# Designing a minibinder against UPF0248 protein AF_0420

The target is UPF0248 protein AF_0420, from Archaeoglobi.

Target sequence: MDKFRWHPEFDFSKVRIRYIDRPKGYSEVSGDDIKEIGHMFIYLYSGAAIPHHRIVEIRYGEEVVWRRP

Starting binder sequence: SEVARVYREAFKIFKAMAKITKEAAKAPTQDQLNEVKRLKKQAQSYLKQARKLLKKAPSKKMFAATKKLIKFIKLVLLQLNLDIDEYTERLQ

Folding the sequences together gives this model.
């Protein structure tokens, strides 16, 4: 049972997203790198954009919460 | 607060979604597809609420917290859409 406080139970800084990034193969960003999540792209503060279809894994802390089949 | 309440509800959706993603890893069912679609509708409703709260944010701190809430809900919607696309294809 989660203990409730004003402080968010979800810590976005623990989010990790792995994606296909040529020529390196895979790259990873944290939730803190994400400026905006759009309809088809994740926009980073760096100015880069990650297409949703290139995402291969989403983690929260050590837990994989989604993986491309 | 209302921001905190919306956060709790969005987090419940996140947990329910994560459980379905795990259970459907081998083979999704129609019930699981229906459930993620229902969760998507709920998350969209909370996104609308969060956007209203952003417009009414009484401080820089609350504005920042609400922006993070919106980003979190959009992350939940991202994963729900990935599940829906996958389950729809694998069932049909």
């Amino acid at each position: 049972m989660d203990k409730f406080r004003w402080h968010p139970e979800f810590d976005f800084s623990k989010v990790r997203i792995r994606y296909i990034d040529r020529p390196k193969g895979y790259s990873e960003v944290s939730g803190d790198d994400i400026k905006e999540i759009g309809h088809m792209f994740i926009y980073l503060y760096s100015g880069a954009a990650i297409p949703h279809h290139r995402i291969v894994e989403i983690r929260y802390g050590e837990e994989v919460v989604w993986r491309r089949p | 607060s209302e921001v905190a309440r919306v956060y709790r509800e969005a987090f419940k959706i996140f947990k329910a979604m994560a459980k379905i993603t795990k259970e459907a890893a081998k083979a999704p069912t129609q019930d699981q597809l229906n459930e993620v679609k229902r969760l998507k509708k709920q998350a969209q409703s909370y996104l609308k609420q969060a956007r209203k709260l952003l417009k009414k944010a009484p401080s820089k701190k609350m504005f920042a917290a609400t922006k993070k809430l919106i980003k979190f809900i959009k992350l939940v919607l991202l994963q729900l859409n990935l599940d829906i696309d996958e389950y729809t294809e694998r069932l049909q």

All structures and binding effects described here are predicted by computation, and none has been measured in a laboratory.

## The end of helix 3 and the binder's N-terminal region

What does the replacement E86I, late in the binder's helix 3, do?

The modelled interaction gets stronger. Glutamate touches only target P69, whereas isoleucine also reaches target W66. A branched hydrocarbon probably suits these two rings better than a charged group does. This becomes the working design.

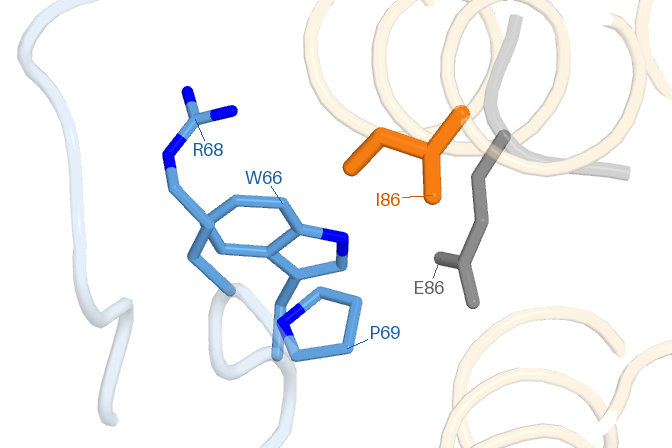
E86I with target W66, R68 and P69, showing the old side chain in gray, the new one in orange and target residues in blue. These views use one predicted model apiece and draw its polar contacts as dashes; the text follows the consensus of the predictions, so the two can differ.

What follows from S1N at the N-terminus together with K22A in helix 1?

The modelled interaction stays about the same, and neither replacement is kept. Asparagine finds target W6, where serine has no lasting partner, while alanine gives up lysine's salt bridge to target E63. The changes may offset each other, or both may matter little.

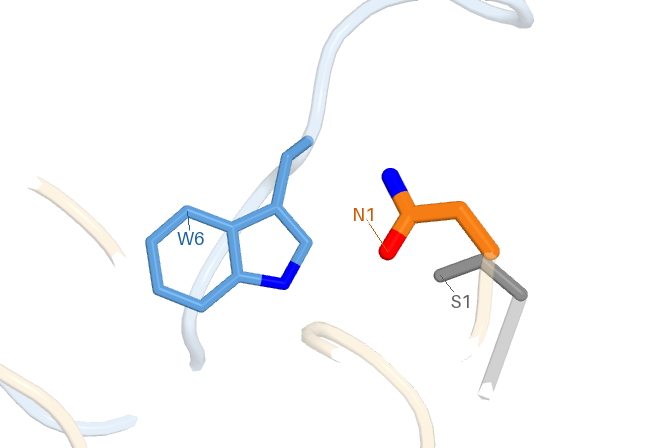
S1N with target W6.

How does D83Q in helix 3 fare on its own?

It weakens the modelled interaction and is set aside. Aspartate forms a hydrogen bond with target W66, while glutamine only rests against it. That bond seems useful, at least among the present neighbors.

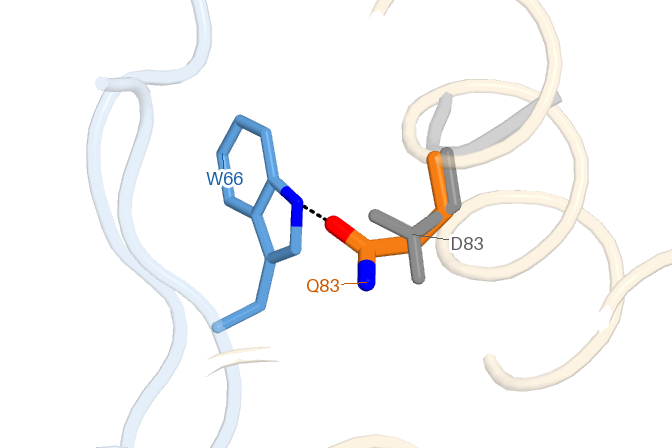
D83Q with target W66.

What happens when S1N, Y7R in helix 1, and L82I and I86D in helix 3 come together?

The modelled interaction becomes much weaker. Arginine stays against target F10 but loses tyrosine's hydrogen bond to its backbone. Binder position 82 still meets target W66, while aspartate at 86 leaves that ring and only grazes target P69. Binder L75 and L78 also lose some nonpolar contact. The losses may add up, and no one replacement can be blamed.

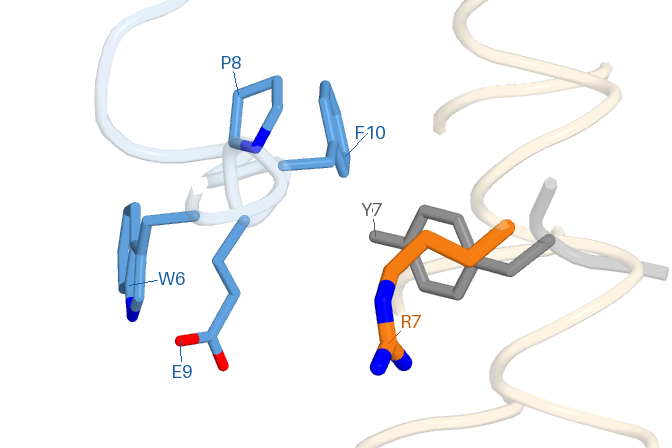
Y7R with target W6, P8, E9 and F10.

## The middle of helix 3 and the binder's edges

How does a design with A4L in helix 1, A25E in a loop, and M62Y and K71F in helix 3 compare?

Its modelled interaction is weaker. Phenylalanine at 71 lies against target F12, I34 and I37, but cannot supply lysine's hydrogen bond to the target I34 backbone. The other positions, previously unengaged, add contact with target F4 and faint touches on target P69 and D2. The missing bond is one possible cause.

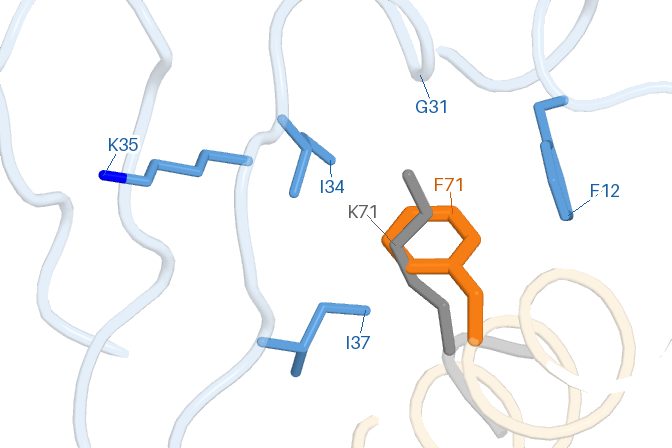
K71F with target F12, G31, I34, K35 and I37.

What is the effect of V3K in helix 1 paired with L75H in helix 3?

The pair weakens the modelled interaction. Binder position 3 has no lasting contact either way. Leucine at 75 sits among target F10, F12, V15 and I37, and histidine loses the last of these. A polar ring is probably a poor match for so oily a patch.

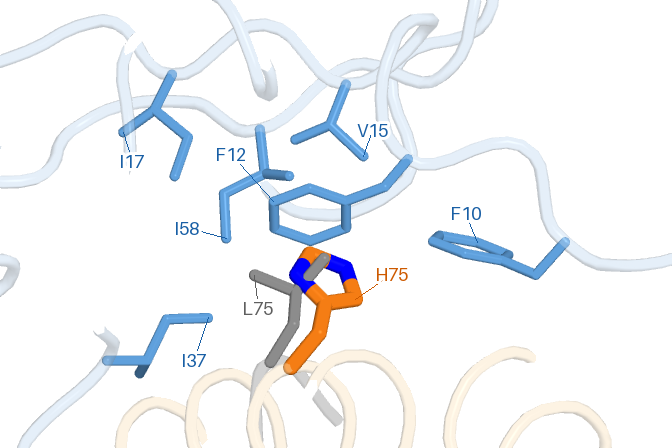
L75H with target F10, F12, V15, I17, I37 and I58.

What does S1V alone do at the binder's N-terminus?

The modelled interaction gets weaker. Neither serine nor valine holds a contact with the target. Far along the chain, binder L78 loses touch with target I37, but the contacts offer no clear explanation.

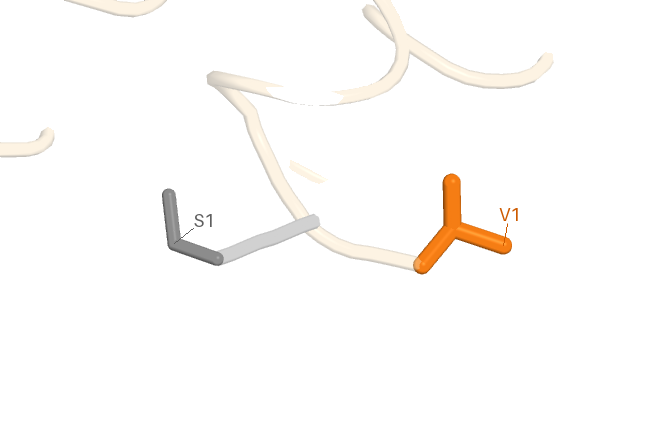
S1V, with the old binder laid onto the new pose and no target residue near enough to draw.

What comes of combining K61H, K74T, L75Q and Q79G, all in helix 3?

A much weaker modelled interaction results. The binder cannot be placed reliably, so its new contacts are unknown. In the working design, K61 is unengaged, K74 pairs with target E36, L75 occupies the nonpolar patch, and Q79 bonds to the target V65 backbone. Removing several supports together plausibly undoes the interface. The working design still carries only E86I.

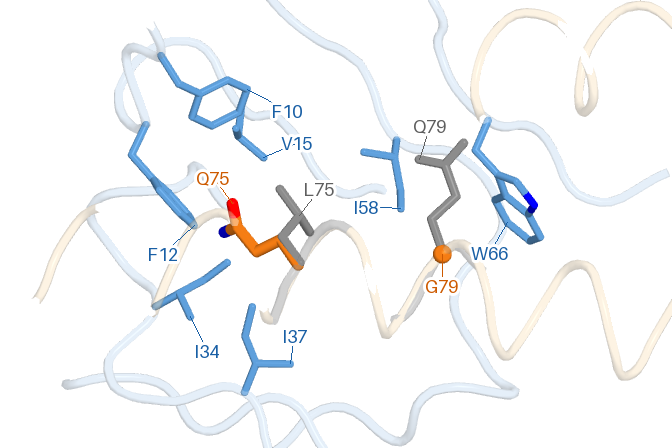
L75Q and Q79G laid onto the earlier design's pose, with target F10, F12, V15, I34, I37, I58 and W66.

## Around the target's aromatic residues

How does the interface respond to F72H in helix 3?

The modelled interaction is essentially unchanged, and the replacement is not kept. Phenylalanine touches target F10 and F12, while histidine retains only the former. With other contacts shifting in both directions, this position appears not to require phenylalanine.

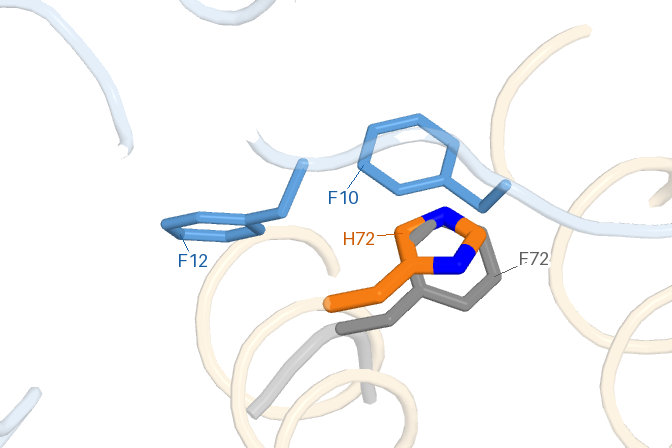
F72H with target F10 and F12.

What about F72V together with Q79I, further along helix 3?

The modelled interaction strengthens, and both replacements enter the working design. Valine still touches target F10 and F12. Isoleucine gives up glutamine's bond to the target V65 backbone and lies against target I58 and W66, although binder I86 leaves that tryptophan. Nonpolar contact with these strands may outweigh the bond, but neither replacement is tested alone.

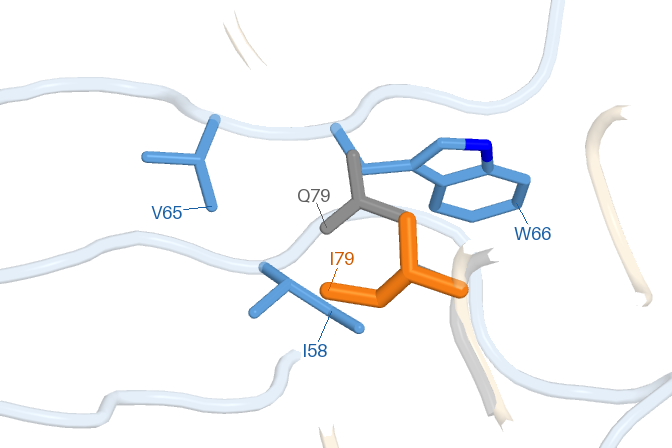
Q79I with target I58, V65 and W66.

Where do R8F and F14Y in helix 1, with V72M and D83T in helix 3, lead?

They lead to a weaker modelled interaction. Phenylalanine at 8 newly reaches target H7 and P8, tyrosine at 14 keeps target F10, Y60 and V65, and threonine preserves the bond to target W66. Methionine, unlike valine, misses target F12. Placing tyrosine's hydroxyl among nonpolar groups could be costly, but the contacts do not settle the cause.

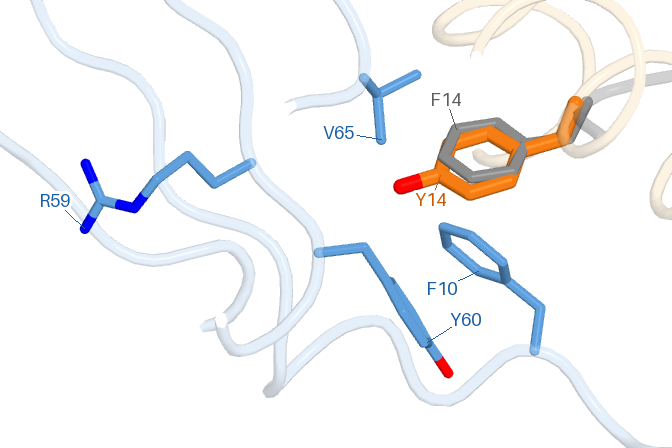
F14Y with target F10, R59, Y60 and V65.

What results from V72K and I86V in helix 3?

The modelled interaction weakens. Lysine keeps contact with target F10 and F12 and adds a hydrogen bond to the former's backbone, while valine at 86 still meets target P69. A charge beside aromatic rings, or the smaller side chain at 86, may cost more than the bond returns.

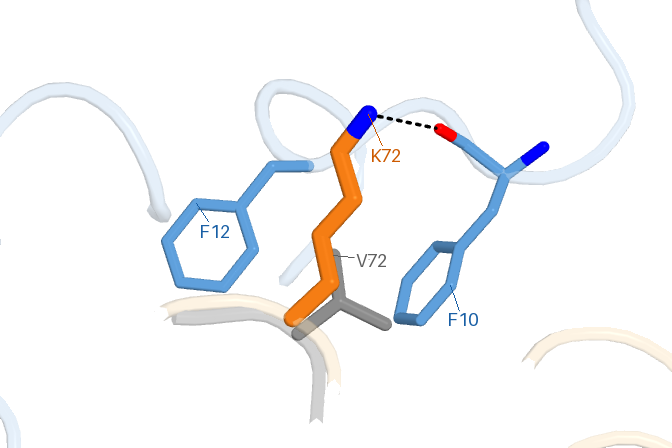
V72K with target F10 and F12.

How do Y7R and M17A in helix 1 fare alongside V72M and D83Q in helix 3?

Together they make the modelled interaction stronger, and all join the working design. Arginine trades tyrosine's contact with target F10 for a salt bridge to target E9. Methionine at 72 keeps target F10 and F12, while glutamine loses the bond to target W66.

Position 17, previously unengaged, only brushes target V65, but binder T21 and I79 now rest on that valine, and T21 bonds to its backbone. Charge pairing and this closer fit may explain the gain. Y7R, V72M and D83Q each appear in earlier designs with weaker predicted binding, so context seems to matter.

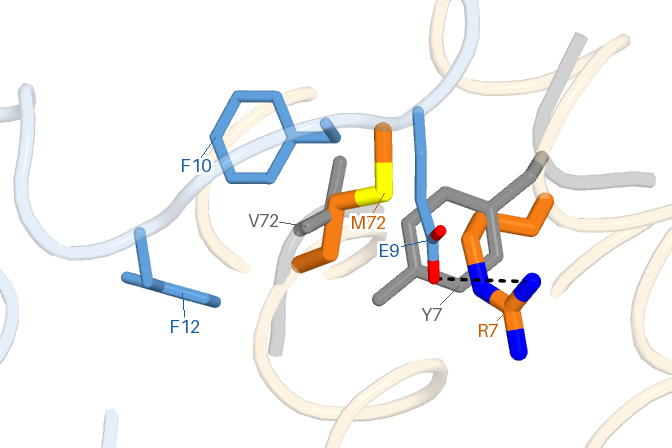
V72M and Y7R with target E9, F10 and F12.

## The rim near target E63 and P69

What does K22Y, late in helix 1, change?

The modelled interaction holds about level, so lysine stays. Tyrosine loses the salt bridge to target E63 and finds no regular partner, while binder K15 picks up target F4. As with K22A, the bridge looks dispensable.

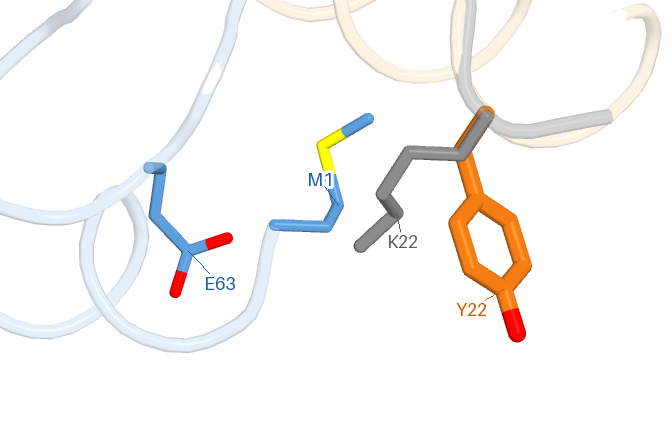
K22Y with target M1 and E63.

How does L82M in helix 3 compare with the working design?

There is no appreciable change in the modelled interaction, and leucine remains. Both side chains lie on target W66. Binder I79 and I86 regain that ring as binder L78 loses target I55, suggesting an even exchange of nonpolar contact.

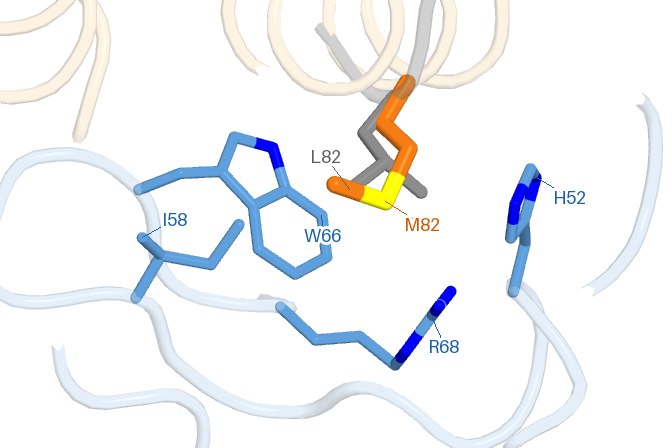
L82M with target H52, I58, W66 and R68.

What happens with Q32M and Q44E in helix 2, plus A64K and I86D in helix 3?

The modelled interaction is about as strong as before, and none is retained. The first three positions have no lasting target contact. Aspartate touches target P69 as isoleucine does, and binder R90 joins it. Isoleucine may matter less now that it no longer reaches target W66.

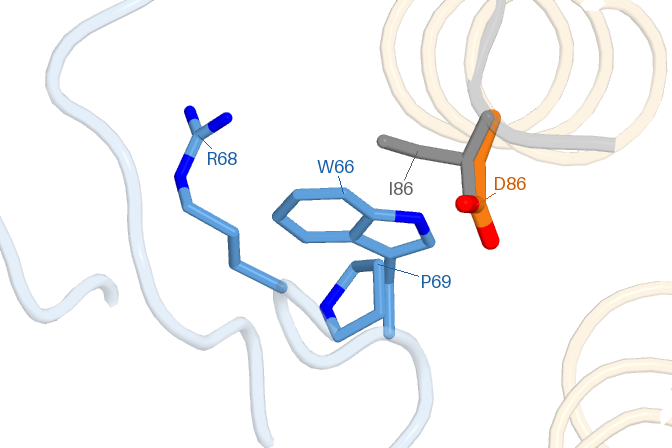
I86D with target W66, R68 and P69.

What is the outcome of K22R in helix 1?

It leaves the modelled interaction much the same and is not adopted. Arginine preserves lysine's positive charge and its salt bridge to target E63, consistent with a tolerant position.

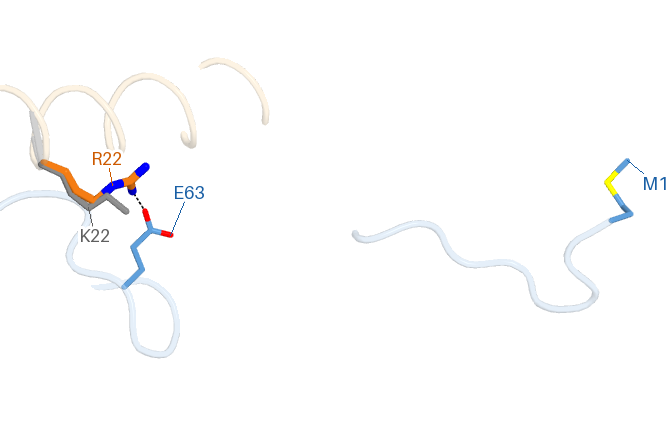
K22R with target M1 and E63.

## Across both contact helices

What do K15L and K22I in helix 1 do with K74M and I86Q in helix 3?

The modelled interaction hardly moves, and the working design stands. Position 15 remains unengaged, and the salt bridges to target E63 and E36 disappear. Methionine lies against target I37 and G38, while glutamine keeps target P69 and bonds to the target R67 backbone. These contacts may compensate for the lost charge pairs.

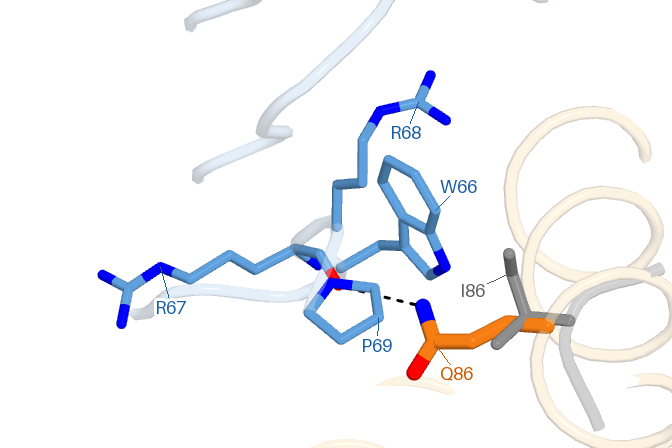
I86Q with target W66, R67, R68 and P69.

How does a design carrying R7K and F11Y in helix 1, with I79G and L82F in helix 3, perform?

The modelled interaction gets weaker. Lysine keeps the bridge to target E9, and tyrosine keeps phenylalanine's partners. Glycine, lacking a side chain, gives up isoleucine's fit against target I58 and V65. That gap is a plausible cause, even though the larger ring at 82 spreads from target W66 to target I55 and I58.

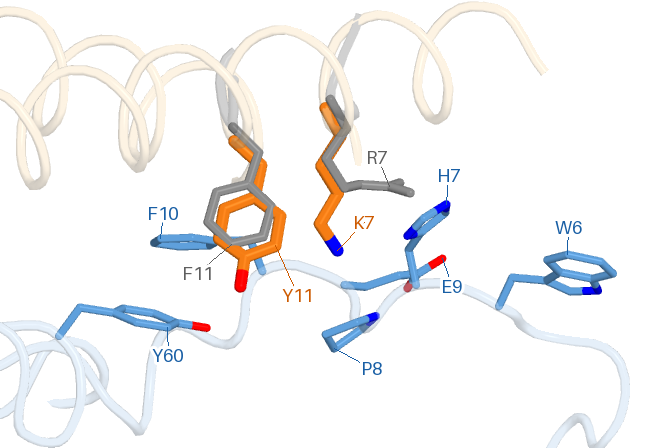
F11Y and R7K with target W6, H7, P8, E9, F10 and Y60.

## The whole interface

The best design overall differs from the start by Y7R, M17A, F72M, Q79I, D83Q and E86I. Its modelled interaction is much stronger than the starting binder's, and its interface is predicted with confidence.

Final binder sequence: SEVARVRREAFKIFKAAAKITKEAAKAPTQDQLNEVKRLKKQAQSYLKQARKLLKKAPSKKMFAATKKLIKMIKLVLLILNLQIDIYTERLQ

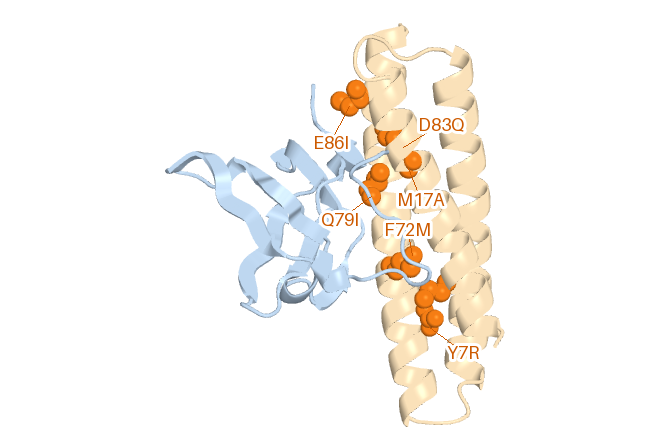
The final complex, with the target in pale blue, the binder in pale orange and side chains that differ from the start as orange spheres.

The predictions favor a nonpolar stripe along binder helix 3. L75 meets target F12, V15 and I37; L78 meets target I42, H52 and I55; I79 meets target I58 and V65; and leucine or methionine at 82 covers target W66. Binder position 72 accepts several uncharged side chains beside target F10. From helix 1, binder F11 and F14 lie against target F10 and Y60, with the small A18 against target V65.

Around this core, the favored design places arginine at 7 near target E9 and uses binder T21 and K71 to bond with the target backbone. The roles of binder A18, T21 and L78 rest on contacts alone, since none is replaced. Binder position 22 is permissive, and 74 can take methionine in at least one combination. Isoleucine at 86 is favored over glutamate early on, though polar residues are tolerated there later.

The predictions argue against polar side chains at binder position 75, glycine at 79, lysine at 72 and phenylalanine at 71, with the caution that each is seen only alongside other replacements. They favor keeping the nonpolar core intact over adding contacts at its edges.